# Fitting a nanobody to the MPN domain of Smlt0399

An arginine juts from a helix beside a patch of valine and methionine, offering a binder both a charge and a long flank to lean on. It belongs to our target, the MPN domain of UPF0758 protein Smlt0399 from Stenotrophomonas maltophilia.

Target sequence: VGNNPAAVGRYLQHRLRGQAREVFMALFLDNRHRLIACEELFHGTINAAPVYPREVVRRALLHNAAAVILSHNHPSGDPEPSSADTRITDELQQALAMVDVRLLDHFVVGEGRPVSFAERGLL

Starting nanobody: EVQLVESGGGLVQPGRSLTLSCAASGFLVEEFLMGWYRQAPGKQRELVAAILDDGTKYADSVKGRFTISRDNAKNSIYLQMNSLRPEDTALYYCAAWIRSLGRKYWGQGTQVTVSS

The two are predicted to dock like this:
Amino acid sequence: VGNNPAAVGRYLQHRLRGQAREVFMALFLDNRHRLIACEELFHGTINAAPVYPREVVRRALLHNAAAVILSHNHPSGDPEPSSADTRITDELQQALAMVDVRLLDHFVVGEGRPVSFAERGLL
Amino acid sequence: EVQLVESGGGLVQPGRSLTLSCAASGFLVEEFLMGWYRQAPGKQRELVAAILDDGTKYADSVKGRFTISRDNAKNSIYLQMNSLRPEDTALYYCAAWIRSLGRKYWGQGTQVTVSS
Repeated sequence: VGNNPAAVGRYLQHRLRGQAREVFMALFLDNRHRLIACEELFHGTINAAPVYPREVVRRALLHNAAAVILSHNHPSGDPEPSSADTRITDELQQALAMVDVRLLDHFVVGEGRPVSFAERGLL
Repeated sequence: EVQLVESGGGLVQPGRSLTLSCAASGFLVEEFLMGWYRQAPGKQRELVAAILDDGTKYADSVKGRFTISRDNAKNSIYLQMNSLRPEDTALYYCAAWIRSLGRKYWGQGTQVTVSS
């Protein structure tokens, strides 16, 4: 899963597209980027609460993850990352780096092709 | 004021054990990511062990020999170091990641020297 970005994108699109609420997910990966667990971190209302970096780190430790891929959807259908998306991604990258866990990418899912932070140079 | 104070370092022979302590003030150790890091002369600082709630992580070089633990009542974390080797010689730091301040905090370090 972690070795094929296009396959990851298609899986996330299938999982998250068309959701009425914002859903944040984490894919926890081993040293060979094989999937250990796929977990929904947060389900928002229209007034969504932010993803808490502490919880992502806690789960990464519990899974003994070496890497993480994040994703969430925009119910509007617009996959363009927001400034809030960029800020939380940077916070998570810093927190995960403290425990030697690599944040490989963050996908934003809307209509059409998901947007990758890594492809945009945002990671 | 956030403070982290390490203790318990010293000179020990190979194969022996030490327990390092890190007393925290200004925050509760159960609320934040805590860890032990070490730096040998001429080398980069490296993670030794980390703890957050019920999750722990260890560097490959110390797995099975070192154990991180937390005592919420004493507001402290510990590093039990067994089967010490000369390559474990380093300055050991306690660290905390306190999200609300956007900062990583370090103690002053405690020296561990493993030698005959």

Residues are numbered sequentially along each chain, not by an antibody scheme. All structures and outcomes here are computed, not measured.

## 1. E31L

Problem: Glu31, in the binder's CDR1 loop, hydrogen-bonds through its backbone to that arginine, Arg54. What does leucine do here?

Solution: The mutant underperforms badly in silico, with no reliable pose. A backbone bond doesn't explain this, though the position may prefer a polar side chain.

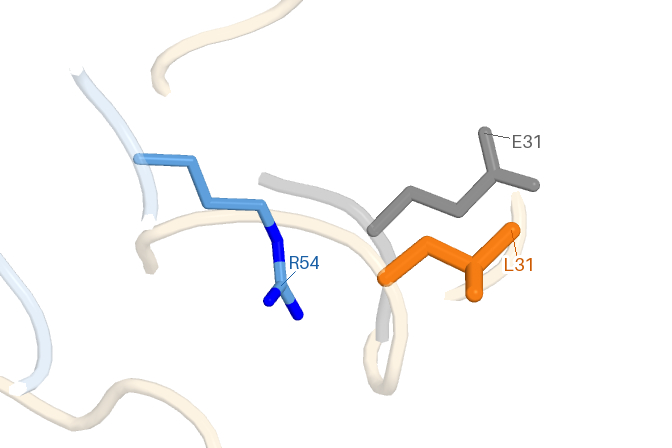
E31L beside target Arg54, with the old side chain gray, the new one orange and target residues blue. The close-ups each come from a single predicted structure, whose polar contacts are dashed; a bond that most other predictions lack is treated as absent in the text.

## 2. L52E

Problem: Leu52 in CDR2 rests against target Arg54, Val57 and Arg58. How does glutamate compare?

Solution: It is far inferior by the score, and its placement is uncertain. Despite the nearby positive charges, this spot probably needs nonpolar contact with the valine and the arginine stems.

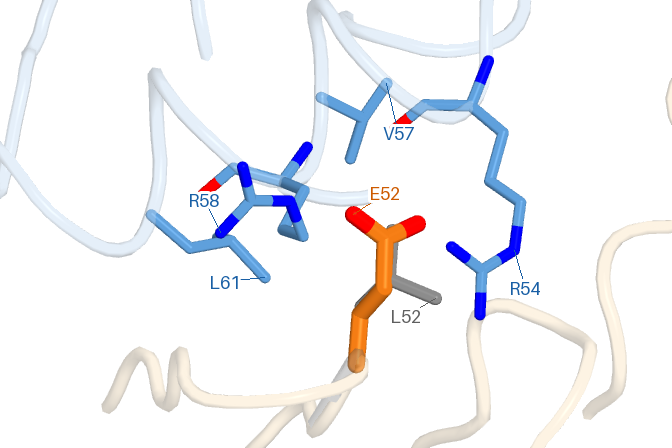
L52E laid onto the earlier pose, with target Arg54, Val57 and Arg58.

## 3. L52D

Problem: What if aspartate takes Leu52's place against the same three target residues?

Solution: This swap also underperforms heavily, yielding no convincing complex. Both acids likely pay a price for shedding water here, and Leu52 stays.

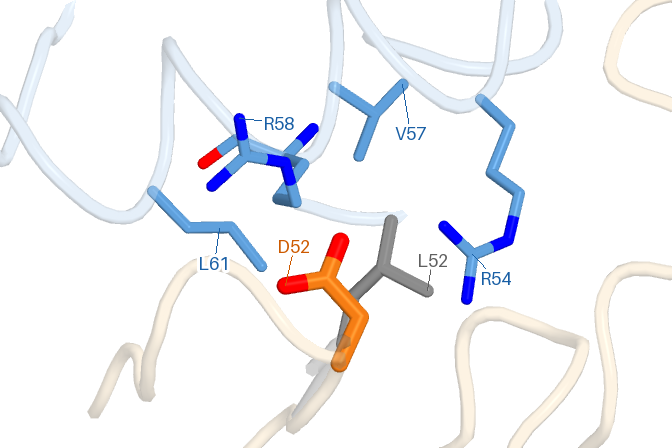
L52D overlaid on the earlier pose, near target Arg54, Val57 and Arg58.

## 4. L28T

Problem: Leu28 in CDR1 has no consistent contact with the target. Does threonine change anything?

Solution: The score is about level. Thr28 makes no lasting contact either, although binder Arg99 now leans on target Glu91. The start remains the best design so far.

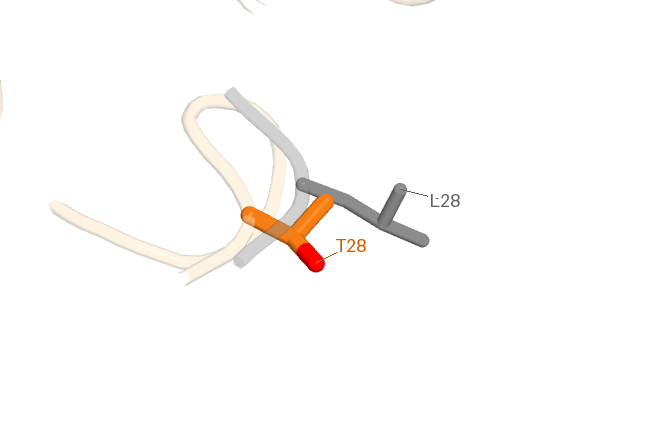
L28T, with no target residue close enough to draw.

## 5. K104A

Problem: Lys104 in CDR3 lies against target Met98. What follows from trimming it to alanine?

Solution: The mutant outperforms the start in silico and is carried forward. Ala104 still touches Met98, which gains binder Trp106 as a partner and loses Leu33. Removing the long, charged chain may let the tryptophan approach.

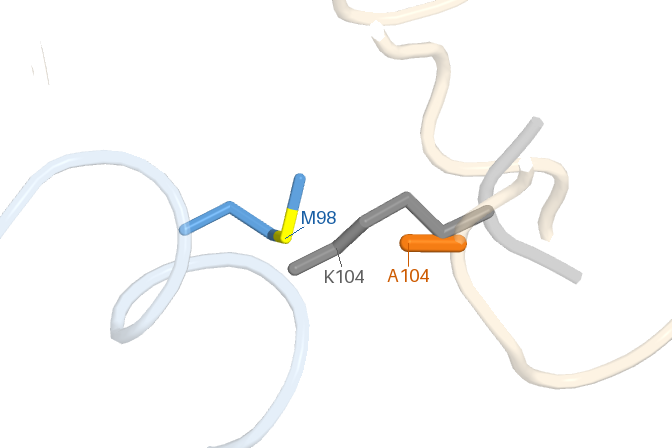
K104A next to target Met98.

## 6. L33V

Problem: Leu33 in CDR1 meets target Val57 and Val99. How does the shorter valine fare?

Solution: It is inferior by the score, so leucine stays. Val33 reaches only Val57, leaving Val99 to binder Ala50. The shorter reach may thin the hydrophobic contact in this design.

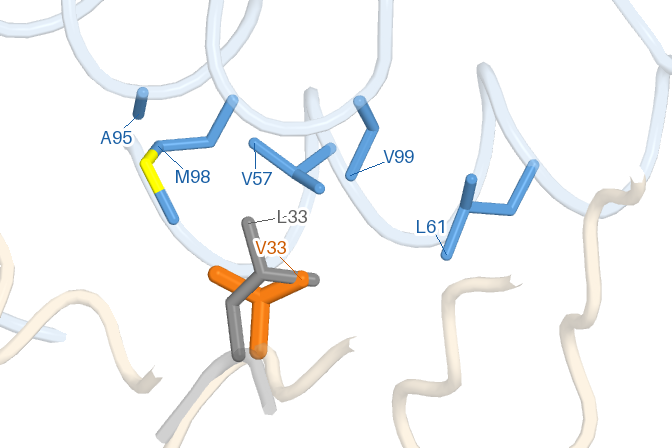
L33V among target Val57, Met98 and Val99.

## 7. A50F

Problem: Ala50 in CDR2 just grazes target Val99. What happens with phenylalanine?

Solution: The mutant underperforms the best design so far by a wide margin. No dependable pose emerges, perhaps because the ring is too large for the space.

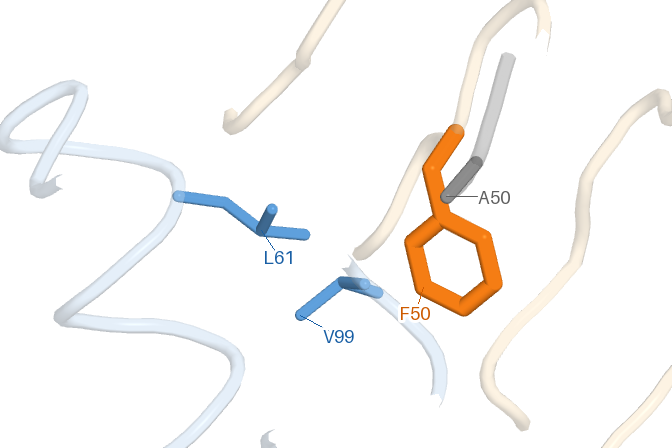
A50F near target Leu61 and Val99.

## 8. R99F

Problem: Arg99 in CDR3 touches target Pro50 and forms a salt bridge with target Glu91. What does phenylalanine do in its place?

Solution: It is superior by the score and joins K104A. Phe99 settles against target Pro53, Arg54 and Val57, while binder Lys57 gains contact with target Val99. Covering nonpolar helix surface seems worth more than the salt bridge.

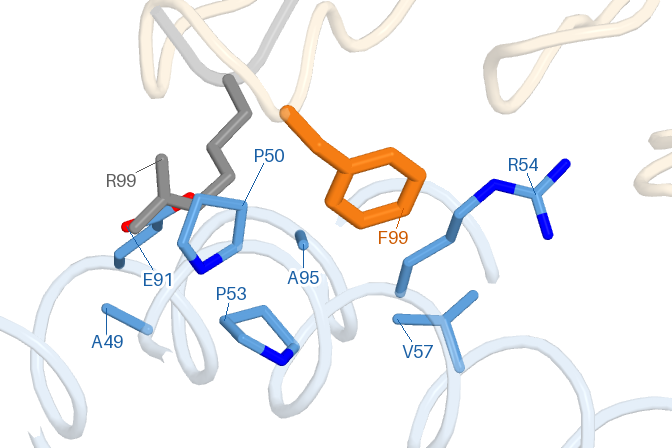
R99F with target Pro50, Pro53, Arg54, Val57 and Glu91.

## 9. L52Y

Problem: Binder Leu52 still sits on target Arg54, Val57 and Arg58. How does tyrosine compare?

Solution: It underperforms in silico and is dropped. Tyr52 keeps both arginines, but it and binder Leu33 lose Val57. The salt bridges from binder Asp53 and Asp54 to those arginines also go, though binder Lys57 gains a bond to target Asp100's backbone. The bulkier ring probably displaces the loop.

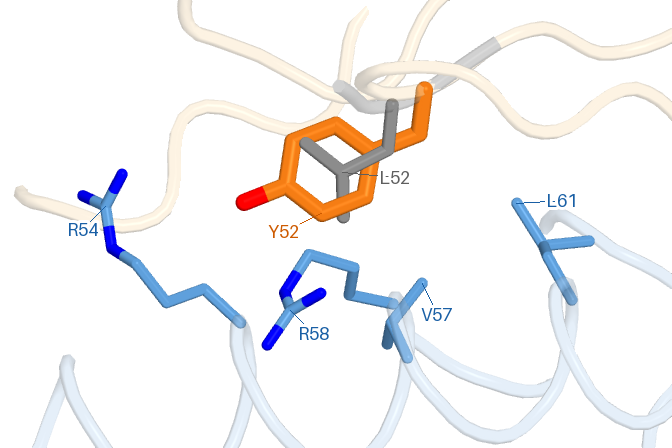
L52Y against target Arg54, Val57 and Arg58.

## 10. F32N

Problem: Phe32 in CDR1 only brushes target Arg54. What comes of a swap to asparagine?

Solution: The mutant outperforms in silico, becoming the best design so far. Asn32 touches Arg54 just as lightly, so the contacts don't explain the gain.

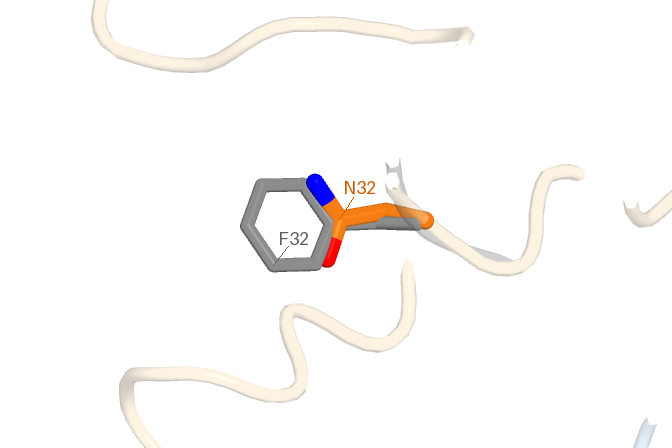
F32N, with no target residue near enough to show.

## 11. A50V

Problem: Binder Ala50 sits at the edge of target Val99. What does valine do there?

Solution: The score hardly moves, and alanine stays. Val50 presses on Val99 and binder Leu33 trades target Val57 for Met98, while binder Glu30 and Leu52 lose target Arg54. The gains and losses may cancel.

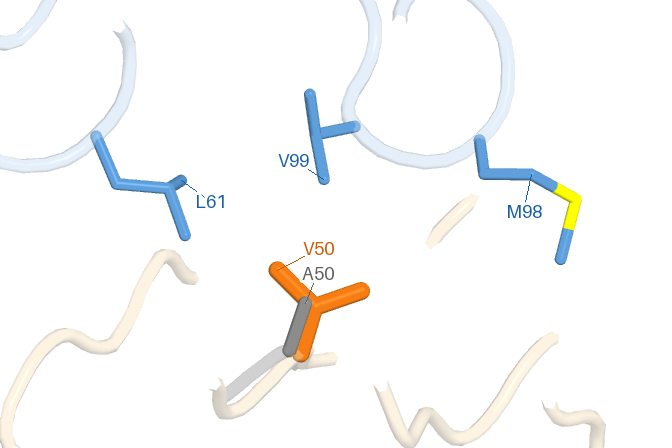
A50V beside target Leu61, Met98 and Val99.

## 12. D53E

Problem: Asp53 in CDR2 forms a salt bridge with target Arg54 and touches target Arg58. Does glutamate's extra carbon matter?

Solution: The two roughly tie in silico, so aspartate remains. Glu53 keeps both interactions and also lies along Arg54, suggesting room for either length.

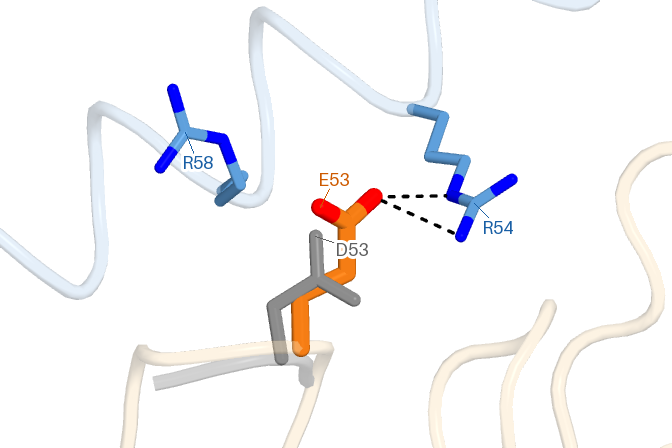
D53E with target Arg54 and Arg58.

## 13. E31R

Problem: Binder Glu31 holds target Arg54 through its backbone. What if arginine reverses its charge?

Solution: The result is essentially unchanged, and the swap isn't kept. The backbone bond survives. Alongside E31L, tried in the starting design, this suggests that polarity matters more than the sign of the charge.

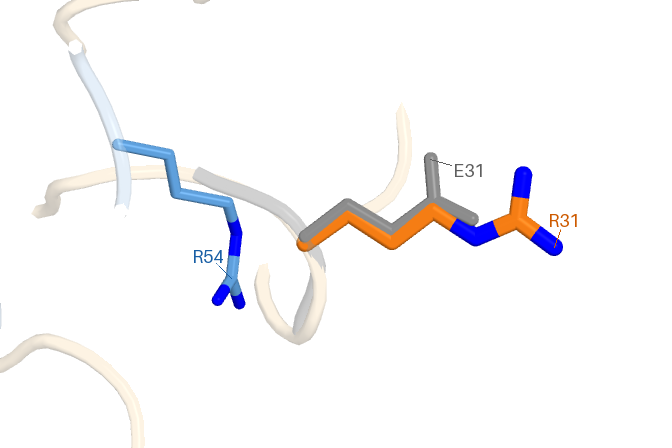
E31R beside target Arg54.

## 14. K57M

Problem: Lys57 in CDR2 lies on target Leu61 and Val99 and hydrogen-bonds to the latter's backbone. How does methionine fare?

Solution: It is comparable by the score, and lysine stays. Met57 keeps both nonpolar contacts without the bond, so lysine's carbon chain may be the useful part.

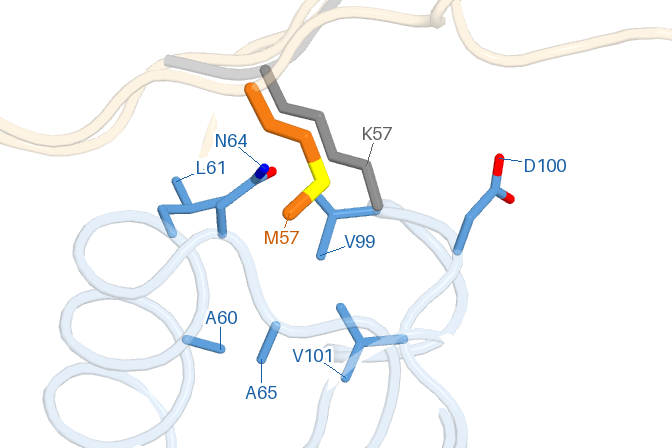
K57M near target Leu61, Val99 and Asp100.

## 15. L33V

Problem: Binder Leu33 spans target Val57 and Val99. What does valine do with R99F and F32N in place?

Solution: This time it about matches the best design so far, which is retained. Val33 only skims both valines, and binder Lys57 trades packing on Val99 for a bond to target Ala65's backbone. Binder Phe99 now also covers Val57, perhaps making leucine's reach less important.

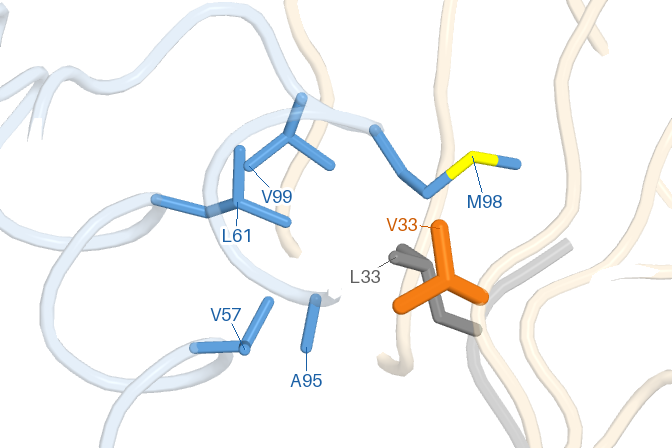
L33V facing target Val57, Met98 and Val99.

## 16. D53K

Problem: Binder Asp53 pairs with target Arg54 and rests on target Arg58. What happens with a positively charged lysine?

Solution: The mutant roughly draws level in silico and isn't adopted. Lys53 keeps Arg58 but loses the salt bridge, which therefore seems dispensable. Binder Glu30's bond to Arg54 and binder Lys57's packing on target Val99 also disappear.

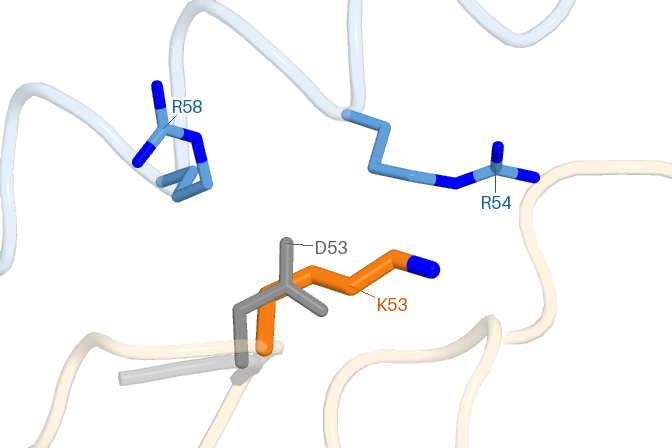
D53K with target Arg54 and Arg58.

## What this target wants

The best design overall combines K104A, R99F and F32N. It is far superior to the start by the score, and its interface is predicted with confidence.

Final sequence: EVQLVESGGGLVQPGRSLTLSCAASGFLVEENLMGWYRQAPGKQRELVAAILDDGTKYADSVKGRFTISRDNAKNSIYLQMNSLRPEDTALYYCAAWIFSLGRAYWGQGTQVTVSS

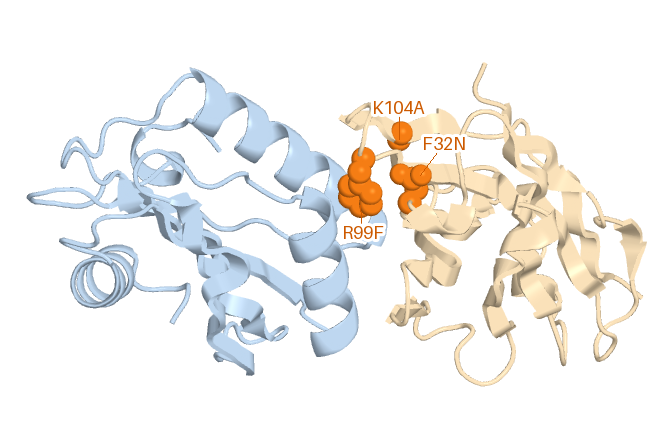
The final complex, with the target pale blue, the binder pale orange and the side chains changed by F32N, R99F and K104A as orange spheres.

The predictions favor well-fitted nonpolar contact across two target helices. Around target Arg54 and Val57, that means leucine at binder position 52 and phenylalanine at 99, with Leu33 bridging to target Val99. Target Met98 is surrounded by binder Tyr37, Trp97, Trp106 and a small Ala104, while binder Leu47 and a long side chain at 57 cover target Val99.

The modelled hydrogen bonds lean on backbones: those of binder residues 30 and 31 reach target Arg54, and Tyr37 bonds to that of target Met98. Binder positions 31 and 53 tolerate either charge, and asparagine is preferred to phenylalanine at 32.

On the binder, the predictions argue against acids or tyrosine at 52, a large ring at 50 and leucine at 31. Despite the target's arginines, shape appears to count for more than charge pairing.